The surface that this binder covers on HmrR, a putative helix-turn-helix transcriptional regulator, runs from a tyrosine-bearing helix near the N terminus, across a short loop with exposed backbone, to a long helix near the C terminus. The binder is a 90-residue miniprotein of three helices. All structures and outcomes described here are computed, and none has been measured in an experiment.

Target sequence: MQIGELSERAGVSHRTIHYYERLGLVKPTEREGAGYRYYDEIAVKRLEKIAALKRLGLSLDEIAAVIDLYFEDASGIKGKEKVLEILQTQLKRANAQLHELTAFKQDLENNIARMHALIAEAKRK

Starting binder: SREEARRARRDLRDEKRKLAQLKRDVAAAGLSASQLGFFRSQFENVEYLLKLAQDRLDAGDPIAEVREHFDQAAQIGQQLRALVEVLSSM

This is the structural model for those sequences.
């Protein structure tokens, strides 16, 4: 299929398809002769997978690290395993941020208690 | 539209500049180690959201998707600016 049909089927603009080609995320089928770019069904499936990975919150760099793994075999198991690793790393970061937020809250509570004491001391005159 | 994309590109550039200035102001504010840790954590969140917005803009994605990430980053940045001003006045 040519880029117009690919764009319609995948729901992705021509500009976006060309940008993904430059990044190596999508590849046309090479053919001798007329010089037209053609795409196969794998290109549709790759664009659909890119869209799904974007919905999970992955950056294009992260998608580039995993996209080929999804297409090494029909199950996509290696791609799924790599995404799981990425999500587990994100969860560890989220937990560390929650810990930092908790420590920050405790500091505020201590400062509020200190200010109450200072105000009470000032009023005792 | 092309106008929307140009505006989003300007807004992204401006927000990155604001973040750089905010990092400098936080570093100079005399904050505790735990306060600094919180700000560093939030700066990482804002930077990642700006990266997602930039990725979407560069890819030619719908401006609504760019704006989703950008607006979230800008809201957090605004809240962090207000917070450092409060903490530095204590």
């Amino acid at each position: 299929m040519q880029i117009g049909e690919l764009s319609e089927r995948a729901g992705v603009s021509h500009r976006t398809i060309h940008y993904y080609e430059r990044l190596g995320l999508v590849k046309p089928t090479e053919r001798e002769g007329a010089g037209y770019r053609y795409y196969d069904e794998i290109a549709v499936k790759r664009l659909e997978k890119i869209a799904a990975l974007k919905r999970l919150g992955l950056s294009l760099d992260e998608i580039a690290a995993v996209i080929d793994l999804y297409f090494e075999d029909a199950s996509g198991i290696k791609g799924k395993e790599k995404v799981l690793e990425i999500l587990q790393t994100q969860l560890k970061r989220a937990n560390a941020q929650l810990h930092e937020l908790t420590a920050f809250k405790q500091d505020l509570e201590n400062n509020i208690a200190r200010m109450h004491a200072l105000i009470a001391e000032a009023k005792r005159k | 539209s092309r106008e929307e994309a140009r505006r989003a590109r300007r807004d992204l550039r401006d927000e990155k500049r604001k973040l750089a200035q905010l990092k400098r102001d936080v570093a100079a504010a005399g904050l505790s180690a735990s306060q600094l840790g919180f700000f560093r954590s939030q700066f990482e969140n804002v930077e990642y959201l700006l990266k997602l917005a930039q990725d979407r803009l560069d890819a030619g994605d719908p401006i609504a998707e760019v704006r989703e990430h950008f607006d979230q980053a800008a809201q957090i940045g605004q809240q962090l600016r207000a917070l450092v001003e409060v903490l530095s006045s204590m």

The binder's second helix makes most of the contacts. At one end, its Q35 and F38 lie against target F104, and further along its N45 hydrogen-bonds to target Q97. Binder Y48 and D55 hold the backbone of the target's G57 to L60 stretch, while binder D58 and A59 meet target Y19 at the other end. Each round modifies the running best, initially the starting design, and substitutions are carried forward only if the variant ranks higher.

## Round 1: positions 38 and 59

With F38L+A59L, computed binding goes down sharply. In the running best, binder F38 rests against target L101 and F104, while A59 touches target Y19 and hydrogen-bonds through its backbone to target T16. The variant cannot be placed reliably on the target, so its contacts are unknown. Leucine removes an aromatic face at one end of helix 2 and adds bulk at the other, and either could be responsible.

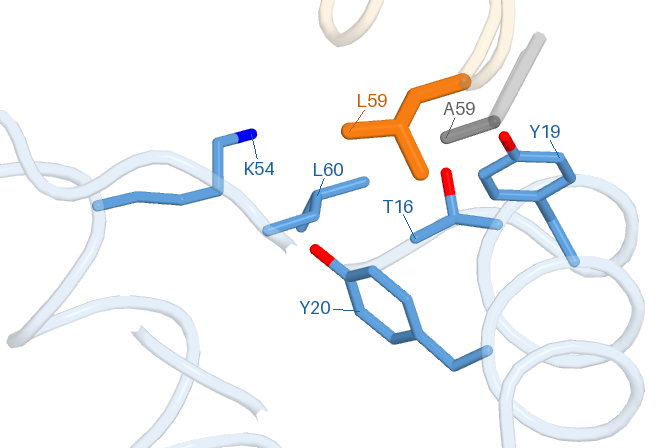
A59L beside target T16, Y19, Y20 and L60, with the old side chain in gray, the new one in orange and target residues in blue. The close-ups each come from a single predicted structure, whose polar contacts are dashed; only those that persist from model to model count as bonds in the text.

## Round 2: positions 41 and 58

S41Y+D58Y ranks far lower than the running best. Binder S41 only grazes target Q97 and E100, and D58 lies against target Y19. No dependable binding geometry emerges for the variant. A small residue with little contact does not necessarily have room to grow, and a tyrosine ring at either site may hold helix 2 away from the target.

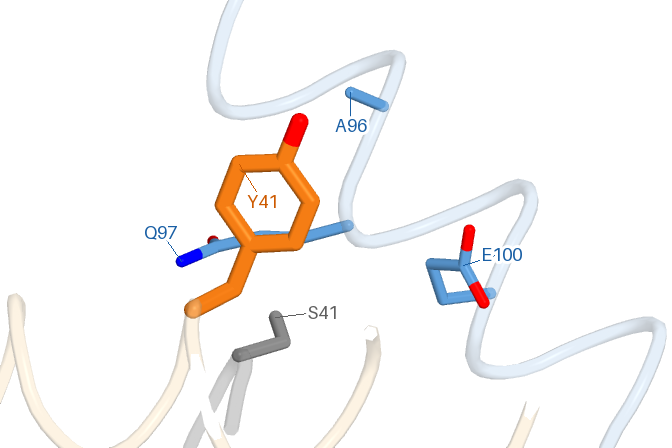
S41Y with target A96, Q97 and E100.

## Round 3: positions 45 and 48

The N45E+Y48H variant is predicted to bind more weakly. Both substitutions alter the polar middle of the interface, where binder N45 hydrogen-bonds to target Q97, and Y48 to target E62 and the backbone of G57 and S59. The new arrangement is uncertain. Histidine may be too short to reach the loop, and glutamate lacks asparagine's ability to donate a side-chain hydrogen bond.

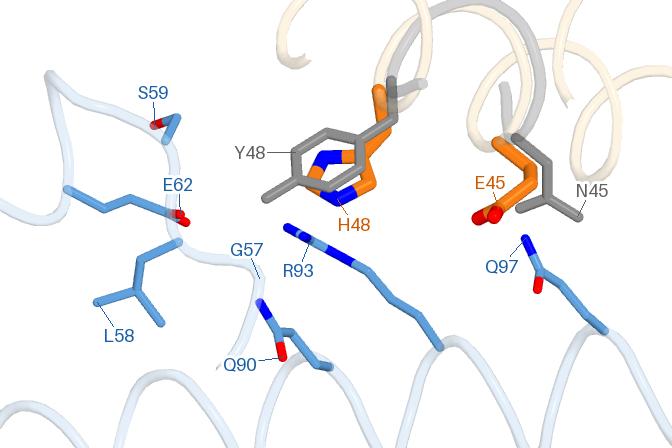
N45E+Y48H with target G57, S59, E62, R93 and Q97.

## Round 4: position 38

F38Y makes the modelled interaction stronger and is carried forward. The tyrosine sits against target L101 and F104 just as the phenylalanine does, and nearby binder S34 gains contact with target A103. Because this substitution comes alone, the gain belongs to it. No hydrogen bond to the target appears for the added hydroxyl, so a plausible reading is that the ring preserves the hydrophobic fit while this end of helix 2 settles a little differently.

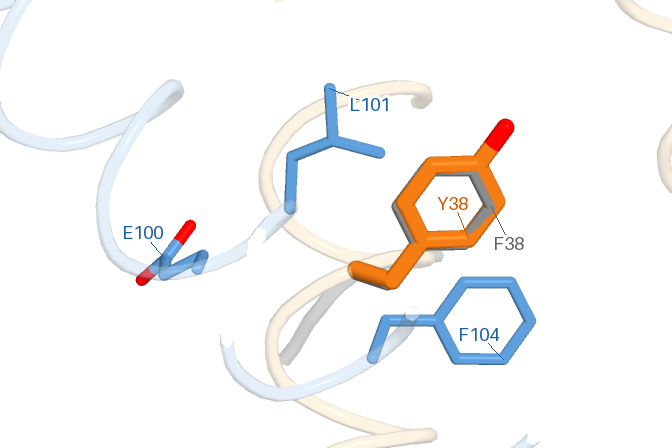
F38Y with target E100, L101 and F104.

## Round 5: positions 38 and 84

Computed binding goes down with Y38F+V84L. The restored phenylalanine still meets target L101 and F104, and binder position 84, in helix 3, has no lasting target contact as either valine or leucine. The result agrees with the preference for tyrosine in round 4, although V84L may contribute too. Y38 stays.

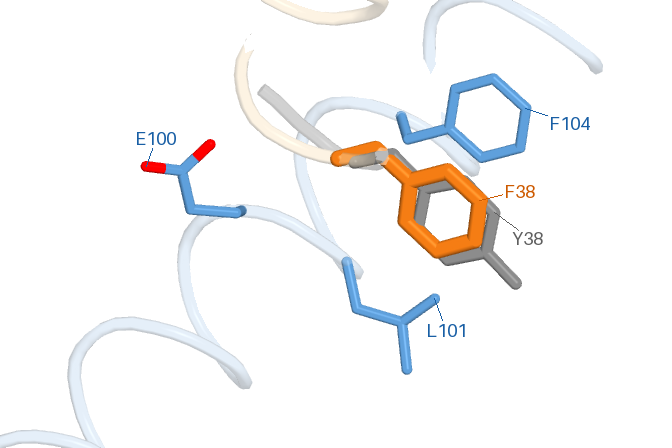
Y38F with target E100, L101 and F104.

## Round 6: positions 48 and 59

Y48R+A59V is predicted to bind more tightly and becomes the running best. Binder R48 keeps the hydrogen bond to the backbone of target G57, gives up the one to S59, and forms a salt bridge with target E62 in place of tyrosine's hydrogen bond. A long, positive side chain suits a site that offers both backbone and an acid.

Binder V59 retains the backbone hydrogen bond to target T16. Where alanine's side chain reaches only target Y19, the branched valine also nestles against T16, Y20 and L60. Both changes look chemically reasonable, but this round cannot divide the credit.

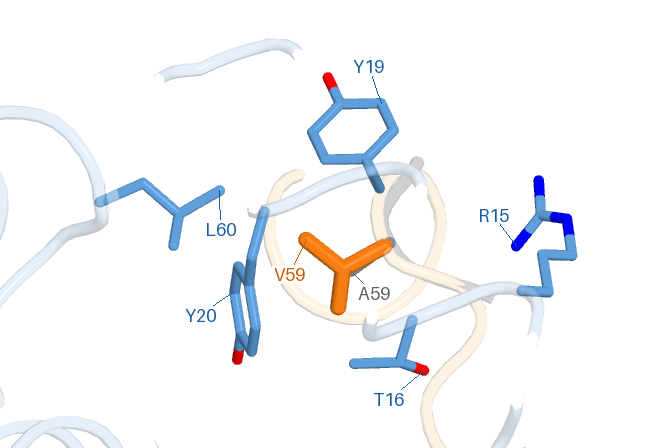
A59V with target T16, Y19, Y20 and L60.

## Round 7: positions 67 and 79

R67Y+Q79E leaves computed binding about where it was. Both positions are in binder helix 3, and neither engages the target consistently before or after. The shift toward negative charge appears to matter little here, and the pair is not kept.

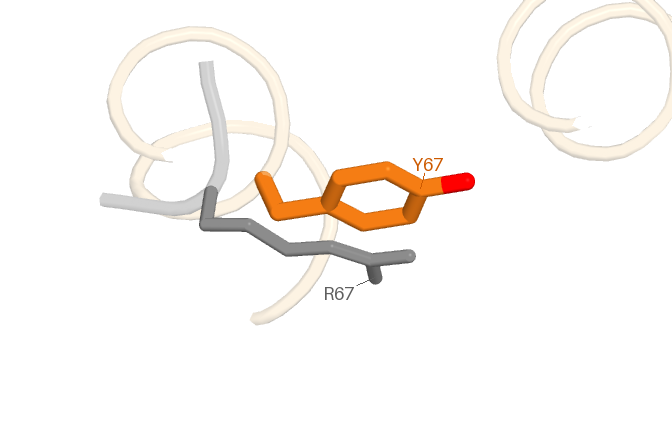
R67Y, with no target residue near enough to be drawn.

## Round 8: positions 18 and 59

K18R+V59A ranks about level with the running best, which therefore keeps K18 and V59. Binder position 18, in helix 1, makes no stable target contact with either residue. Alanine at 59 keeps the backbone bond to target T16 and the contact with Y19, but loses valine's wider packing. This suggests that Y48R supplies much of the gain in round 6, provided K18R is not masking a loss. More contact does not always mean tighter predicted binding.

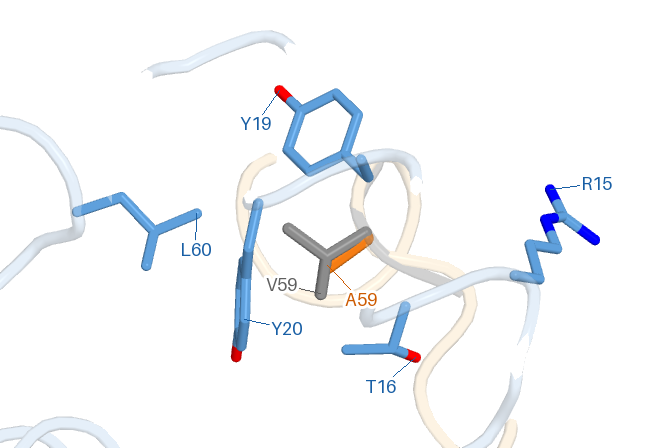
V59A with target T16, Y19, Y20 and L60.

## Round 9: positions 51 and 90

The modelled interaction gets much weaker with K51Y+M90H. Binder Y51 stays against target S59 but loses lysine's salt bridge to target D61. At the binder's C terminus, histidine does not maintain methionine's contact with target N111. Elsewhere, binder R56 gains hydrogen bonds to the backbone of target K54 and L58, while V59 loses its packing against target T16. These shifts hint at a less favorable seating of helix 2, but neither substitution can be singled out.

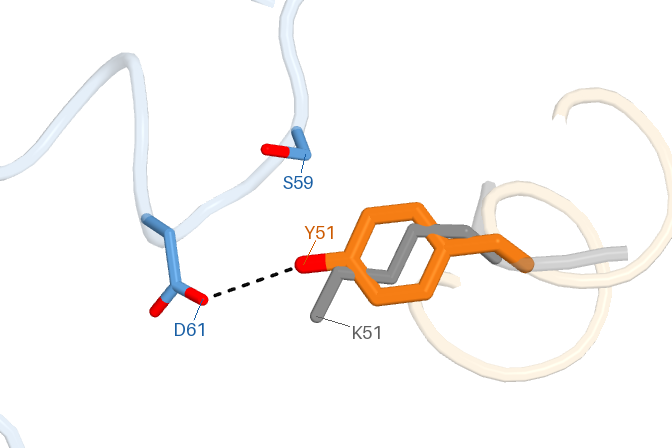
K51Y with target S59 and D61.

## Round 10: position 85

E85K has no appreciable effect on computed binding and is not retained. Neither glutamate nor lysine at this helix 3 position has a regular partner on the target, which probably explains why even a charge reversal is tolerated.

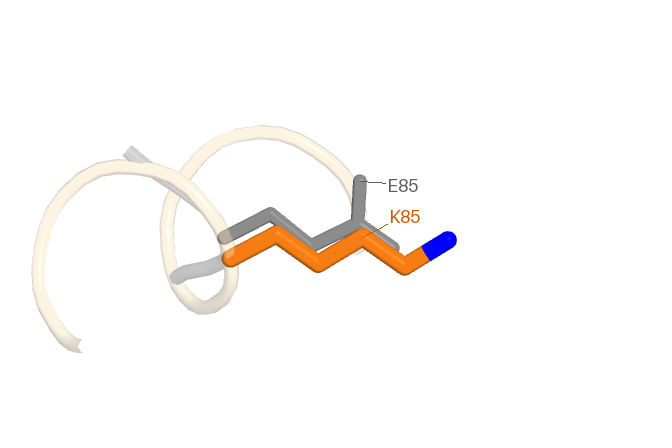
E85K, with no target residue within drawing distance.

## Round 11: position 71

With D71N, the design ranks about the same, so the running best stands. The substitution turns an acid in binder helix 3 into an amide of similar size. Neither form holds a contact with the target, so there is little at the interface for it to change.

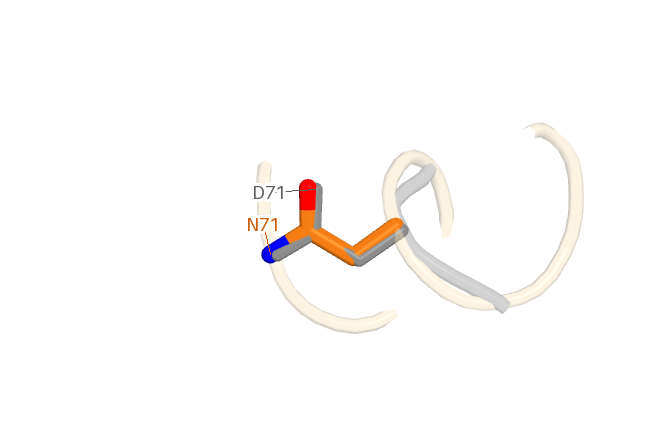
D71N, with no target residue close enough to show.

## Round 12: positions 55 and 58

D55P+D58P sends computed binding far down. Binder D55 lies against target L60 and hydrogen-bonds to its backbone, while D58 leans on target Y19. The variant has no trustworthy placement. Proline cannot reproduce aspartate's side-chain hydrogen bond, and because it lacks a backbone NH it may also distort the end of helix 2.

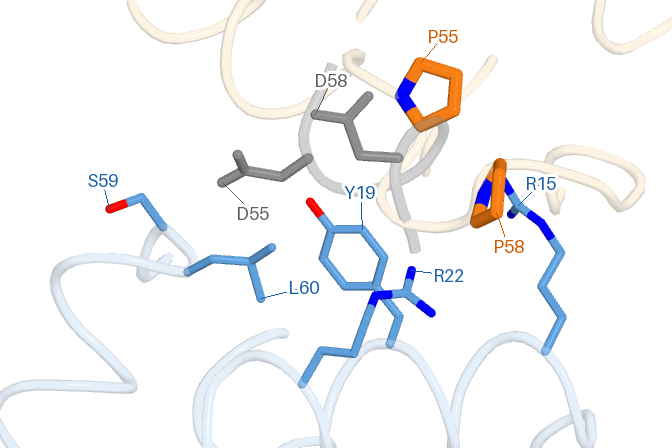
D55P+D58P laid onto the earlier design's pose, with target R15, Y19, R22, S59 and L60.

## Round 13: positions 55 and 58 again

D55L+D58N is predicted to bind far more weakly. The same contacts with target L60 and Y19 are at stake, and again the new ones cannot be established. Leucine is comfortable in a helix, so helix breaking alone is unlikely to explain both rounds. Both variants remove the D55 carboxylate that can accept a hydrogen bond from target backbone, making this a plausible shared cause, though both also change D58.

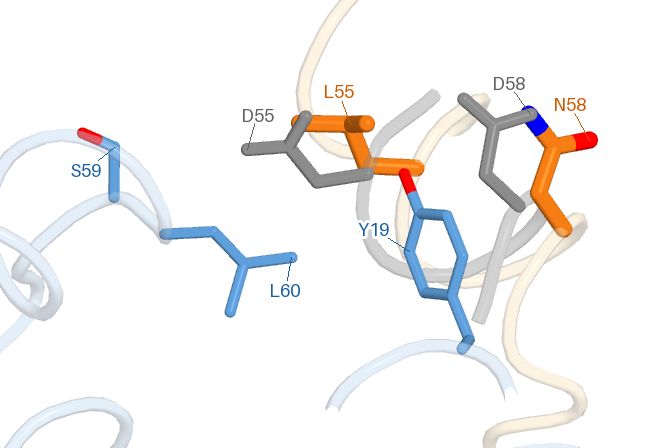
D55L+D58N with target Y19, S59 and L60.

## Round 14: position 37

G37Q ranks lower. Glycine at this point in binder helix 2 hardly reaches target E100, whereas glutamine lies against it and forms a hydrogen bond. The added contacts do not explain the decline. One possibility is that an exposed hydrogen bond fails to repay the cost of displacing water and immobilizing a flexible side chain.

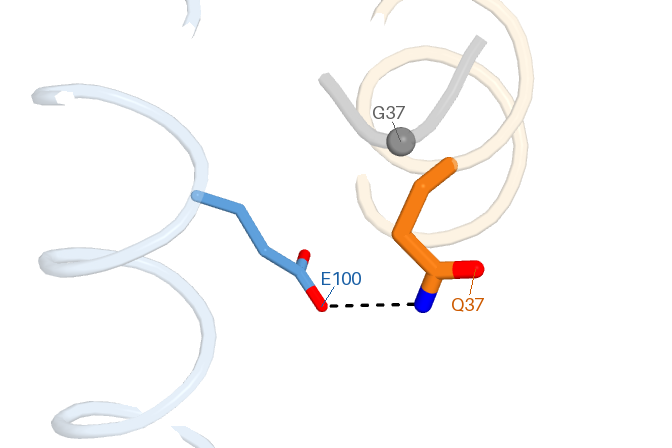
G37Q with target E100.

## Round 15: positions 51 and 69

Computed binding goes up with K51I+H69F, and both substitutions join the running best. Binder I51 loses the salt bridge to target D61 and only brushes S59. Position 69, in binder helix 3, has no persistent target contact before or after.

The contacts do not account for this gain. The more hydrophobic residues might stabilize the binder's own fold, but their effects are not separated. Since the same salt bridge disappears here and in round 9, its loss alone is a poor explanation for that earlier drop.

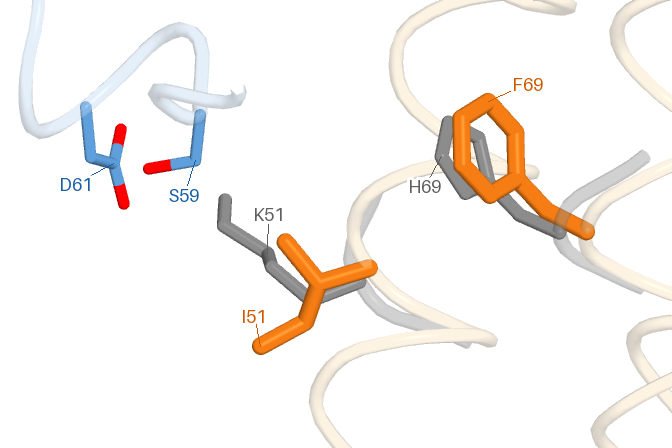
K51I+H69F with target S59 and D61.

## Round 16: positions 44 and 52

E44I+L52Y weakens the modelled interaction. Binder position 44 trades a glancing contact with target Q97 for packing against R93. Binder L52 rests on target S59, whereas Y52 meets G57 and hydrogen-bonds to its backbone. Meanwhile, binder V59 loses contact with target L60. The larger ring may shift helix 2 along the loop, although E44I could also carry the cost.

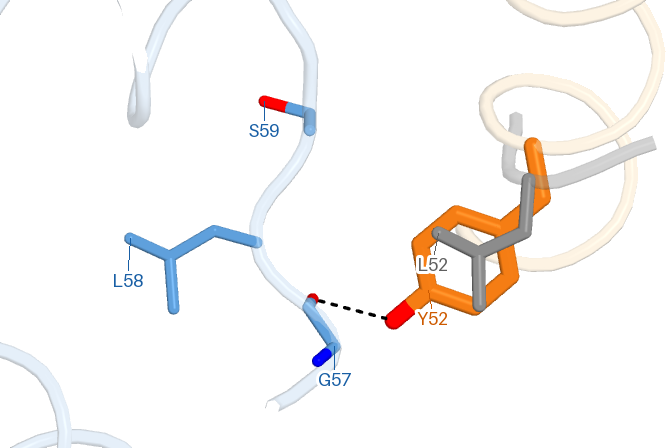
L52Y with target G57, L58 and S59.

## Round 17: positions 45 and 60

The N45Y+G60E variant ranks lower. In the binder loop after helix 2, E60 replaces a marginal contact with packing and a salt bridge to target R15, plus hydrogen bonds to target S13 and T16. Binder D58 also gains a hydrogen bond to target Y19. However, binder Y45 loses the hydrogen bond to target Q97, scarcely reaching it, and V59 parts from target L60. Together with round 3, this suggests that N45 is useful, though neither round tests it alone.

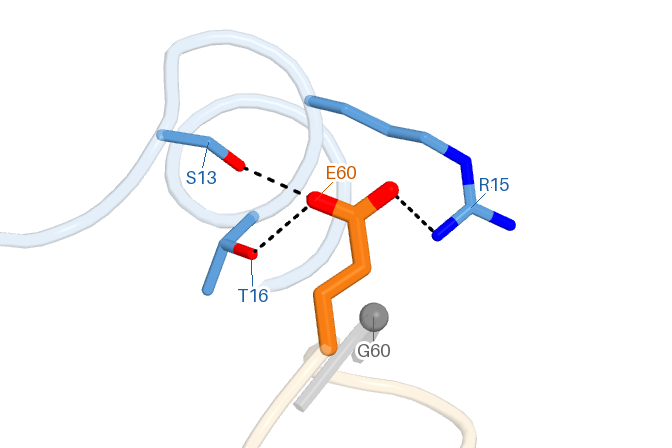
G60E with target S13, R15 and T16.

## Round 18: positions 34 and 90

Predicted binding is essentially unchanged by S34K+M90I, and the pair is not adopted. Binder K34 keeps serine's contact with target A103 and extends to D107. Binder I90 only skims target N111 and R114, where methionine sits against N111. The effects may cancel, or both may be small at this edge of the interface.

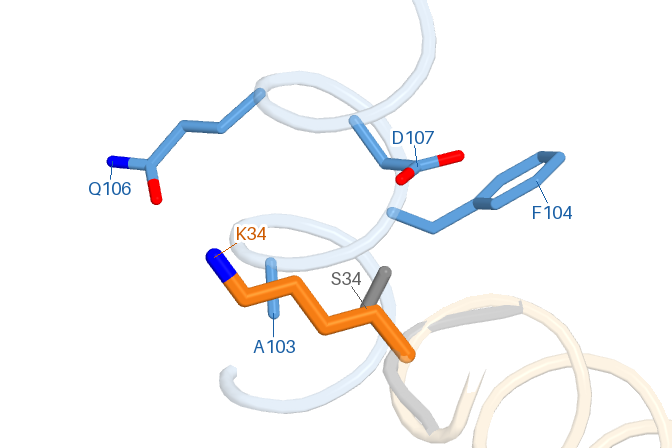
S34K with target A103, F104, Q106 and D107.

## The resulting design and what the target favors

The overall best is the design from round 15, carrying F38Y+Y48R+K51I+A59V+H69F. It ranks far higher than the starting design, and its interface is predicted with confidence.

Final binder: SREEARRARRDLRDEKRKLAQLKRDVAAAGLSASQLGYFRSQFENVERLLILAQDRLDVGDPIAEVREFFDQAAQIGQQLRALVEVLSSM

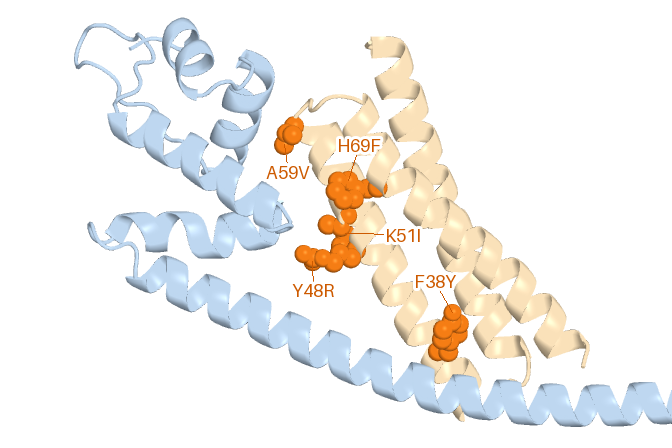
The whole final complex, with the target in pale blue, the binder in pale orange and side chains that differ from the start as orange spheres.

The predictions favor a binder whose second helix spans the whole site. Against target L101 and F104, they prefer tyrosine to phenylalanine at binder position 38, the only gain traced to a single substitution. Binder Q35 and L83 also cover target F104, while S32 and Q35 hydrogen-bond to target D107.

In the middle, the favored design is polar: a short amide at 45 for target Q97, arginine at 48 for target G57 and E62, and aspartate at 55 for the backbone of target L60. Near target Y19, it keeps aspartate at 58 and a small hydrophobic residue, valine or alanine, at 59. Isoleucine at 51 and phenylalanine at 69 are favored together. All these preferences rest on paired substitutions and are less certain.

The predictions disfavor glutamine at binder position 37, replacing D55 and D58 together, and leucines at both 38 and 59. Variants with tyrosine at 41, 45, 51, 52 or 58 also rank lower, while the charge changes tried on helix 3 away from the target make little difference. Above all, the predictions favor preserving the fit along the length of helix 2 over adding contacts at any one spot.